The target is a bacterial transcriptional regulator of the Crp/Fnr family.

Target sequence: MEIKRSIDCNQCHPRQHSIFCQLSDDKLHYLKDFKITKTYKKREIVFHEGDKPHGLFCVFSGLVKISKVSSDGKEQIVRLAQSGDVLGYRAFFSSEFYSATAQAITESNICFIEREGMEKIIQHSPELIYSFLRKVCFELRQAEEKFQDLMEKSVEERLANFLKLLLGKTKTKTFDLPLSREEIASLIGARQETVIRVFSSWKDQGYLKVHAKSLTLLDSSFLVH

Starting minibinder sequence: GRSKKKKAIKEFYQAERKEAKETESAFKKDLPKKYKKSKKNGDGDDDDDIDKKFRKEFLMPPILVLILKLQILEKAIQMLQKELKEEDD

Here is the predicted structure of the unmutated complex.
Amino acid sequence: MEIKRSIDCNQCHPRQHSIFCQLSDDKLHYLKDFKITKTYKKREIVFHEGDKPHGLFCVFSGLVKISKVSSDGKEQIVRLAQSGDVLGYRAFFSSEFYSATAQAITESNICFIEREGMEKIIQHSPELIYSFLRKVCFELRQAEEKFQDLMEKSVEERLANFLKLLLGKTKTKTFDLPLSREEIASLIGARQETVIRVFSSWKDQGYLKVHAKSLTLLDSSFLVH
Amino acid sequence: GRSKKKKAIKEFYQAERKEAKETESAFKKDLPKKYKKSKKNGDGDDDDDIDKKFRKEFLMPPILVLILKLQILEKAIQMLQKELKEEDD
């Protein structure tokens, strides 16, 4: 079997941002017996829309898109997931099939914990339920803000909010943006041409420099307000 | 199509959210009673059983209600994303 057994969670940066960050070291060691880590190549599928959930996925590193195919055959990106994010927990807890496809945008290391293992971990560490509750509350708030943005904000404002969210997780002024303009447009509900024009306008105004697959922020004032 | 379609999507979301809120309210009415009964039986020798019962009966249903709300909201978001992409013509 070529699947790596696991990475030690005590030495893992995603622990600091994940639902497991509050577990003591011996409880984290217990988790290690039920966790399998796999490296997903660019474009590799983590799970398909319609699949039955058999466990939970936790992103250790990389970038994953969550998408659906609309009735016209076009991809619609619902959200992104990166280091510290848990995939598939909604379908897992509700006993429903996955409502979207998870696909690696970049090479991604993702931990998988089987249903039986997850149930045993929760029995061993019931405080983990509070961590899931906090995670769902956080995601609900983020979704409410996105809904409000779609109802009230311009494409320029929504694109700024997307960059602000992505930057808030990286802490650098130069950061990777490995999404095409079409993928960004799908995510924020705009035409690709409009996204291109907004980036060009920001570049002309001196707010940023655009590279092939990264951005450098020169004046981040357009993001804050 | 424009603000009329946005209004319809908002009304869809509000109707679905109202039903989820009624489910949440029904659950909240039951919580203190179930928790008090479990606590009174906690005379004992098995704190793990109390934690399991509390987790199953008191914490999992709120998580499921929140997941339902999130699913409804994400459906409305998808409808809006599609509509705005077409309006951006």

Nothing here has been tested at the bench: all structures and all changes in binding are computed predictions.

The first design combines Lys6Gly, Met60Gln and Leu64Phe. In the binder's first helix, Lys6 only grazes the target's Leu150 and Met151. In its second helix, Met60 rests on the target's Phe93, and Leu64 on Phe93 and Ser94. The design is predicted to bind worse, and no reliable bound arrangement emerges, so there are no new contacts to read. Glutamine may be too polar beside Phe93, phenylalanine may crowd the site, or glycine may loosen the helix, but these possibilities cannot be separated. The starting sequence remains the incumbent, the best design so far.

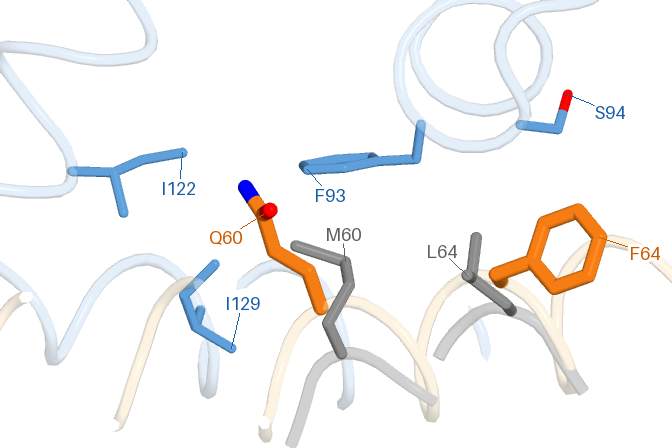
Leu64Phe and Met60Gln beside the target's Phe93, Ser94, Ile122 and Ile129, with old side chains in gray, new ones in orange and target residues in blue. Only one of the repeated predictions is pictured each time, with dashes for its possible hydrogen bonds; the text goes by what most predictions agree on, which may be fewer bonds.

Lys52Ile and Lys85Val replace lysines toward opposite ends of the second helix. Lys52 has no lasting contact with the target, while Lys85 lies against its Ala190. The predicted effect is positive, and both substitutions enter the incumbent. Ile52 reaches the target's Gln123, and Val85 covers Gly189 as well as Ala190. Compact nonpolar side chains probably settle on these surfaces more readily than flexible, charged ones, though either substitution could account for the gain.

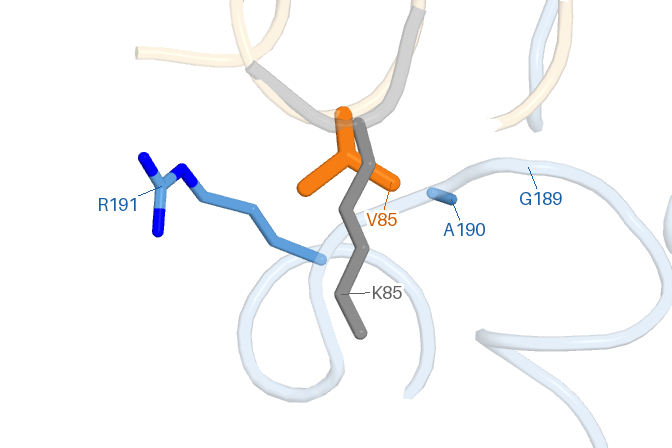
Lys85Val with the target's Gly189, Ala190 and Arg191.

Leu73Gln acts midway along the second helix, where the leucine sits against the target's Ala143, Glu144 and Phe147. This design is predicted to bind worse and is set aside. Gln73 keeps Ala143 and Glu144 but loses Phe147, and the binder's Gln78 comes away from the target's Lys68. In this setting, trading a hydrocarbon side chain for an amide seems to give up useful packing on the aromatic ring.

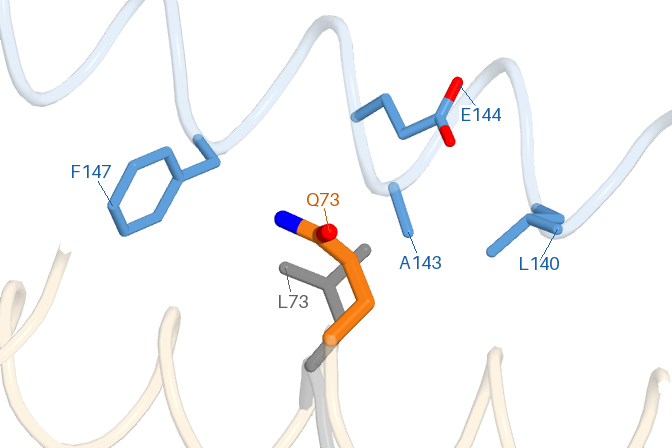
Leu73Gln among the target's Leu140, Ala143, Glu144 and Phe147.

Next is Lys56Arg, at a second-helix position that just brushes the target's Ile129. Predicted binding is essentially unchanged, and the incumbent stands. Arg56 makes fuller contact with Ile129, but it keeps the same charge and finds no acidic partner, which may be why the extra contact brings no clear benefit.

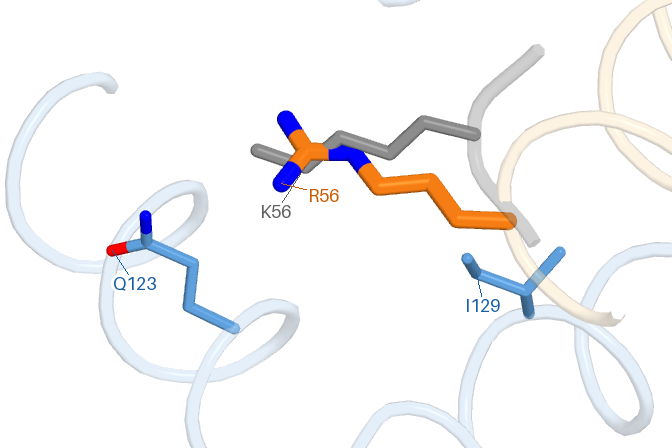
Lys56Arg near the target's Gln123 and Ile129.

Lys56His is then paired with Gln81Met. Lys56 skims the target's Ile129, while Gln81, late in the second helix, lies on the target's Leu150 and Gly189 and hydrogen-bonds to the backbone of Leu187. The predicted effect is neutral, and neither substitution is kept. His56 has no stable partner, and Met81 retains the packing but cannot supply the hydrogen bond. The binder's Lys10, Tyr13 and Lys69 also lose their contacts with the target's Met151, Phe147 and Leu140, respectively. The contacts do not explain why these losses cost so little.

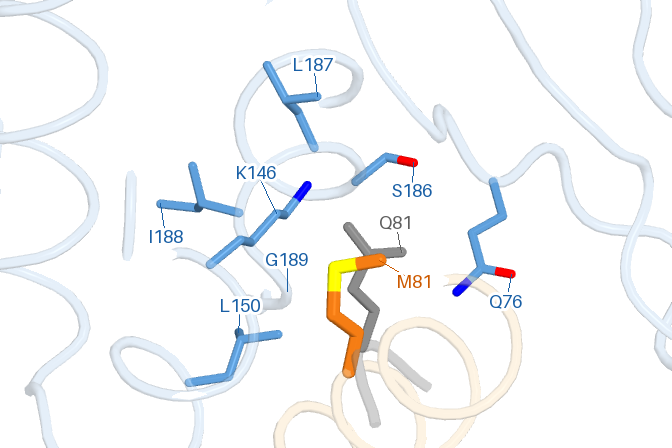
Gln81Met with the target's Leu150, Leu187, Gly189 and neighboring residues.

Leu84Val shortens a side chain near the end of the second helix that leans on the target's Leu150. The design is predicted to bind about as well as the incumbent, which stays in place. Val84 still reaches Leu150, suggesting that a smaller nonpolar group suffices here. Nearby, the binder's Gln81 shifts its hydrogen bond from the backbone of the target's Leu187 to that of Ser186. The binder's Ile77 also leaves Leu150, and Gln78 gives up a backbone hydrogen bond to the target's Gln76.

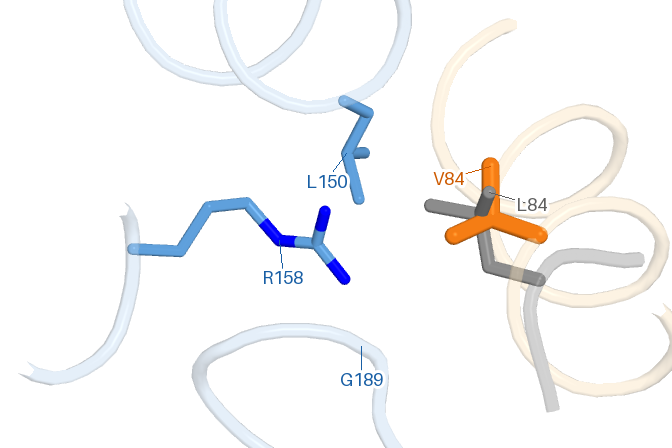
Leu84Val beside the target's Leu150, Arg158 and Gly189.

Arg17Glu and Leu70Ala change both helices at once. Arg17, in the first, forms a salt bridge with the target's Glu144, and Leu70, in the second, nestles among the target's Arg90, Glu139 and Leu140. The predicted effect is strongly negative, so the pair is dropped. The binder no longer takes up a convincing position on the target. A glutamate facing Glu144 would turn attraction into repulsion, and an alanine would leave a gap at the center of the interface; either or both could be responsible.

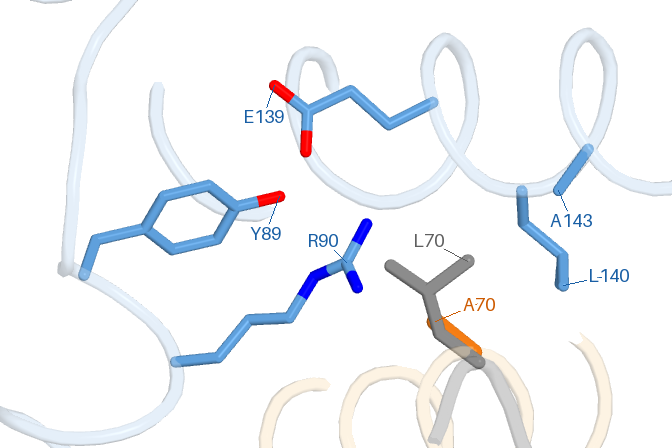
Leu70Ala surrounded by the target's Tyr89, Arg90, Glu139, Leu140 and Ala143.

Ile52Phe, Ile63Leu and Leu73Gln arrive together in the second helix. Ile52 touches the target's Gln123, Ile63 its Leu133, and Leu73 its Ala143, Glu144 and Phe147. This combination is predicted to bind better and becomes the incumbent. Phe52 spreads across the target's Ile122 and Gln123, while Leu63 adds Phe93 and Phe132 to the Leu133 contact, perhaps because branching farther from the backbone suits this hydrophobic patch. Gln73 is left with only a faint touch on Leu140. Since Leu73Gln was unfavorable alone, the gain plausibly comes from the added packing at binder positions 52 and 63, though neither is tested separately.

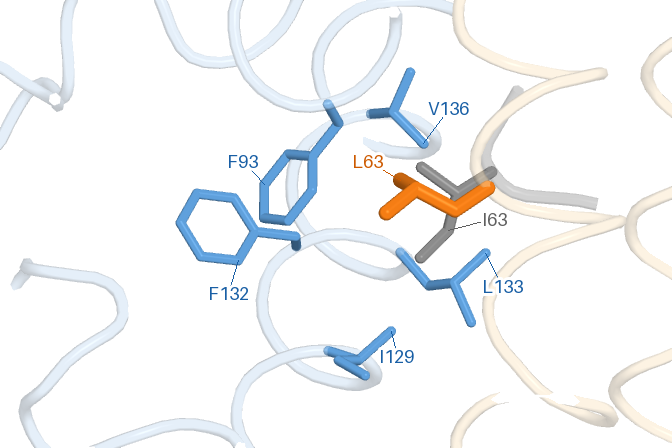
Ile63Leu against the target's Phe93, Ile129, Phe132, Leu133 and Val136.

Gln78Val alters a second-helix residue that lies against Gln76, on a strand of the target, and shares a backbone hydrogen bond with it. Here the predicted effect is negative, and the glutamine stays. Val78 still touches Gln76, but the hydrogen bond is gone, and a new contact between the binder's Ile67 and the target's Val136 does not make up the difference. Valine is probably too short and nonpolar for this spot, and it is also less suited to a helix.

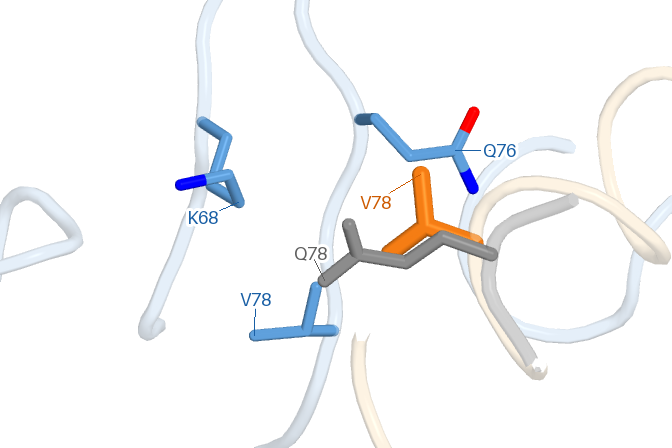
Gln78Val facing the target's Lys68, Gln76 and Val78.

Leu80Ile swaps isomers where the second helix meets the target's Phe147, Leu150 and Met151. The result is predicted to bind better, and Ile80 is carried forward. It touches the same residues as the leucine, so the contacts alone do not explain the gain. Its shape may simply fit this nonpolar surface more closely.

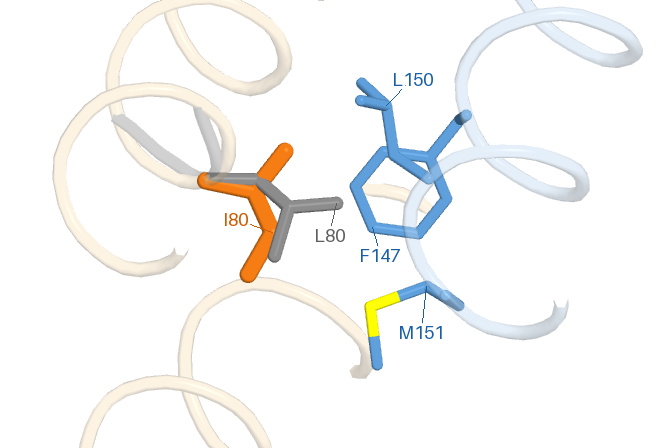
Leu80Ile on the target's Phe147, Leu150 and Met151.

Glu74Asn removes a charge from the middle of the second helix, where Glu74 forms salt bridges with the target's Arg79 and Arg90. The design is predicted to bind far worse and is discarded. Asn74 merely rests on the target's Val78. In the first helix, Lys10 loses the target's Phe147 and Met151, and Tyr13 loses its hydrogen bond to the backbone of Glu144. New contacts from the binder's Phe54, Ile67 and Lys69 do not compensate. The likely cause is that a shorter, neutral side chain cannot balance the paired arginines.

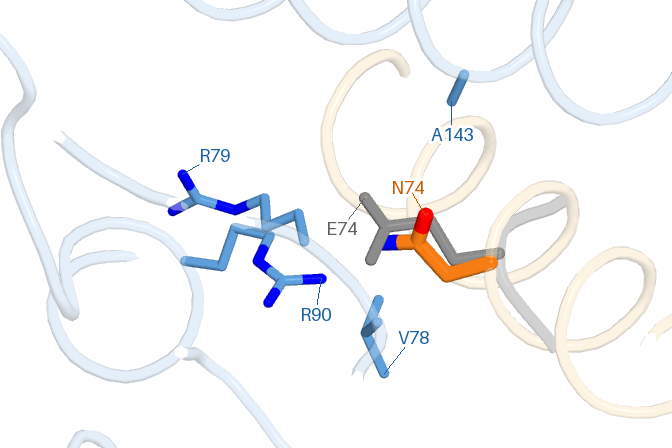
Glu74Asn with the target's Val78, Arg79, Arg90 and Ala143.

Lys56His and Gln81Met return on the current incumbent. Lys56 now lies firmly on the target's Ile129, and Gln81 still contacts Leu150 and Gly189 and hydrogen-bonds to the Leu187 backbone. This time the predicted effect is strongly negative, and the incumbent is retained. His56 scarcely reaches Ile129, and Met81 again keeps only the packing. Despite some gains elsewhere, the first helix loses the bonds from Tyr13 and Lys21 to the target's Glu144, along with the contact from Glu24 to its Cys137. The same pair was neutral earlier, so its cost appears to depend on the surrounding sequence, perhaps because this incumbent has more to lose at position 56 and in the first helix.

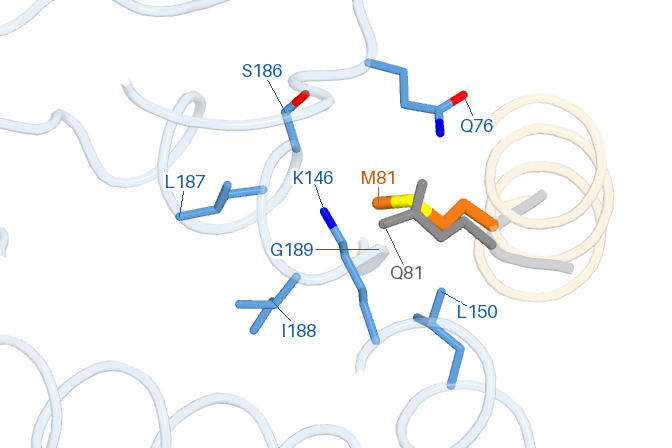
Gln81Met near the target's Leu150, Ser186, Leu187 and Gly189.

Another design joins Gln81Met to Asp88Glu. Gln81 has the same target partners, Leu150, Gly189 and the Leu187 backbone. Asp88, at the tip of the second helix, touches the target's Arg191 and Thr194, hydrogen-bonding to the backbone of the former and to the latter. The pair is predicted to bind much worse and is not adopted. Glu88 preserves those hydrogen bonds while its packing shifts from Thr194 to Ala190, whereas Met81 lacks the bond to Leu187. The binder's Tyr13 also parts from the target's Glu144, and Lys10 from Phe147. Methionine is common to both setbacks involving position 81, which casts suspicion on the missing hydrogen bond in this incumbent without proving the case.

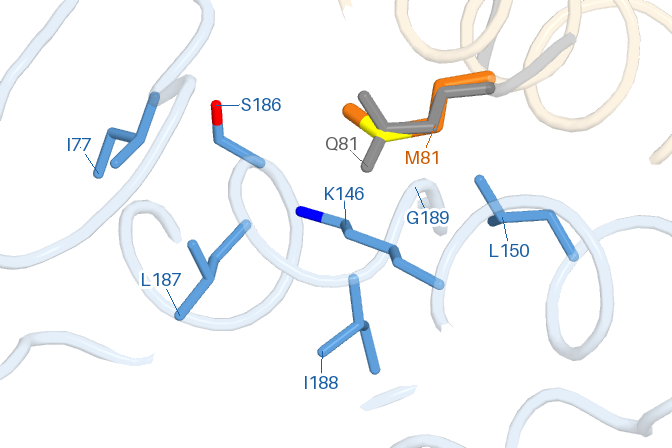
Gln81Met alongside the target's Lys146, Leu150, Leu187 and Gly189.

Leu59Tyr is combined with Gln78Val, both in the second helix. Leu59 sits on the target's Ile129 and Leu133, and Gln78 now lies against its Gln76 and Val78. With a negative predicted effect, this design leaves the incumbent unchanged. Tyr59 keeps only Ile129, and the new valine hardly reaches the strand. The binder's Phe27, Phe52 and Leu70 lose the target's Tyr130, Pro126 and Val136, respectively. Tyrosine may be too bulky here, but Gln78Val was already unfavorable alone and could explain the decline by itself.

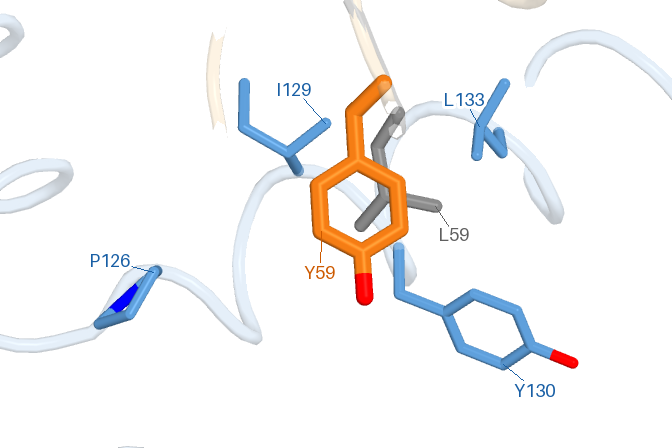
Leu59Tyr with the target's Pro126, Ile129, Tyr130 and Leu133.

Ser38Lys, Gln71Asn and Asp88Glu make up the next design. Ser38 is in a binder loop with no persistent target contact, Gln71 in the second helix grazes the target's Arg90, and Asp88 hydrogen-bonds to its Arg191 and Thr194. The predicted effect is negligible, and none of the substitutions is kept. Lys38 also finds no partner, Asn71 hydrogen-bonds to Arg90, and Glu88 maintains the aspartate's hydrogen bonds. The binder's Phe54 picks up the target's Pro126 and Glu127, while Phe52 loses Pro126 and Ile67 loses Tyr89, so gains and losses may cancel. Glutamate thus seems tolerable at position 88, adding to the suspicion about Met81.

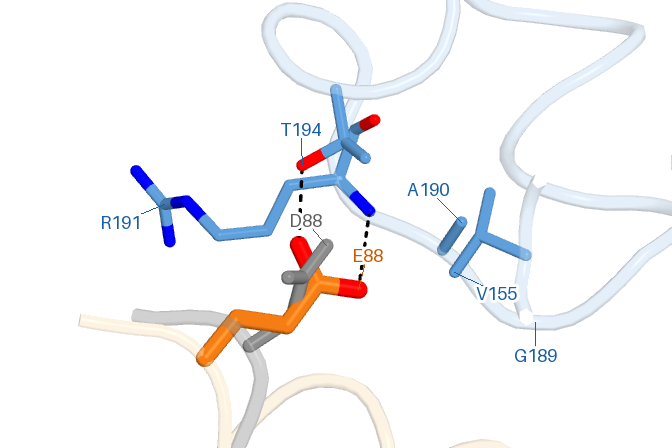
Asp88Glu beside the target's Ala190, Arg191 and Thr194.

The best design overall is the incumbent established by Leu80Ile. Relative to the start it carries Lys52Phe, Ile63Leu, Leu73Gln, Leu80Ile and Lys85Val, and it is predicted to bind far better, with a confidently modelled interface.

Final sequence: GRSKKKKAIKEFYQAERKEAKETESAFKKDLPKKYKKSKKNGDGDDDDDIDFKFRKEFLMPPLLVLILKLQIQEKAIQMIQKELVEEDD

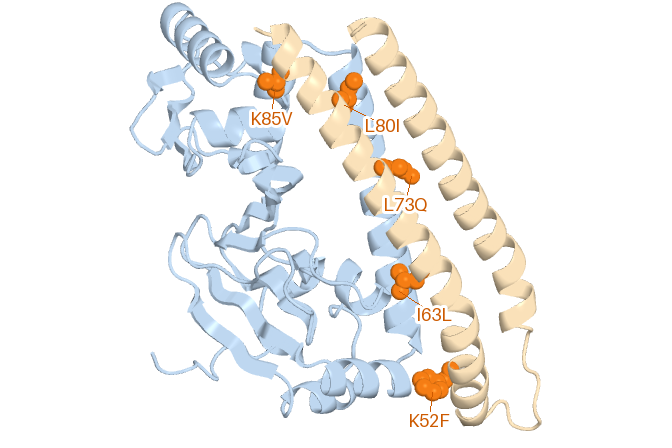
The final complex, with the target in pale blue, the binder in pale orange and side chains that differ from the start as orange spheres.

For this target, the predictions favor a long helix with a nonpolar face and well-placed polar anchors. At one end, the binder's Phe52 covers the target surface around Ile122 and Gln123, and Leu59, Met60, Leu63 and Leu64 line the patch around its Phe93, Ile129 and Leu133. The binder's Leu70 fills the center. Farther along, isoleucine is preferred to leucine at binder position 80, against the target's Phe147, Leu150 and Met151. Position 84 accepts leucine or valine, and the binder's Val85 suits the target's Gly189 and Ala190, though it was introduced only as part of a pair.

Among the polar residues, the clearest preference is for glutamate at binder position 74, between the target's Arg79 and Arg90. The predictions also favor glutamine at 78 and, less certainly, at 81, an acidic residue at 88 near the target's Arg191 and Thr194, and arginine at 17 opposite its Glu144. On single-substitution evidence, the changes to avoid are asparagine at 74, valine at 78 and glutamine at 73, the last surviving only in the company of better packing elsewhere. Designs that reverse the charge at 17 while trimming Leu70, or that disturb Met60 and Leu64 along with Lys6, are also disfavored, although the share of each substitution remains unknown.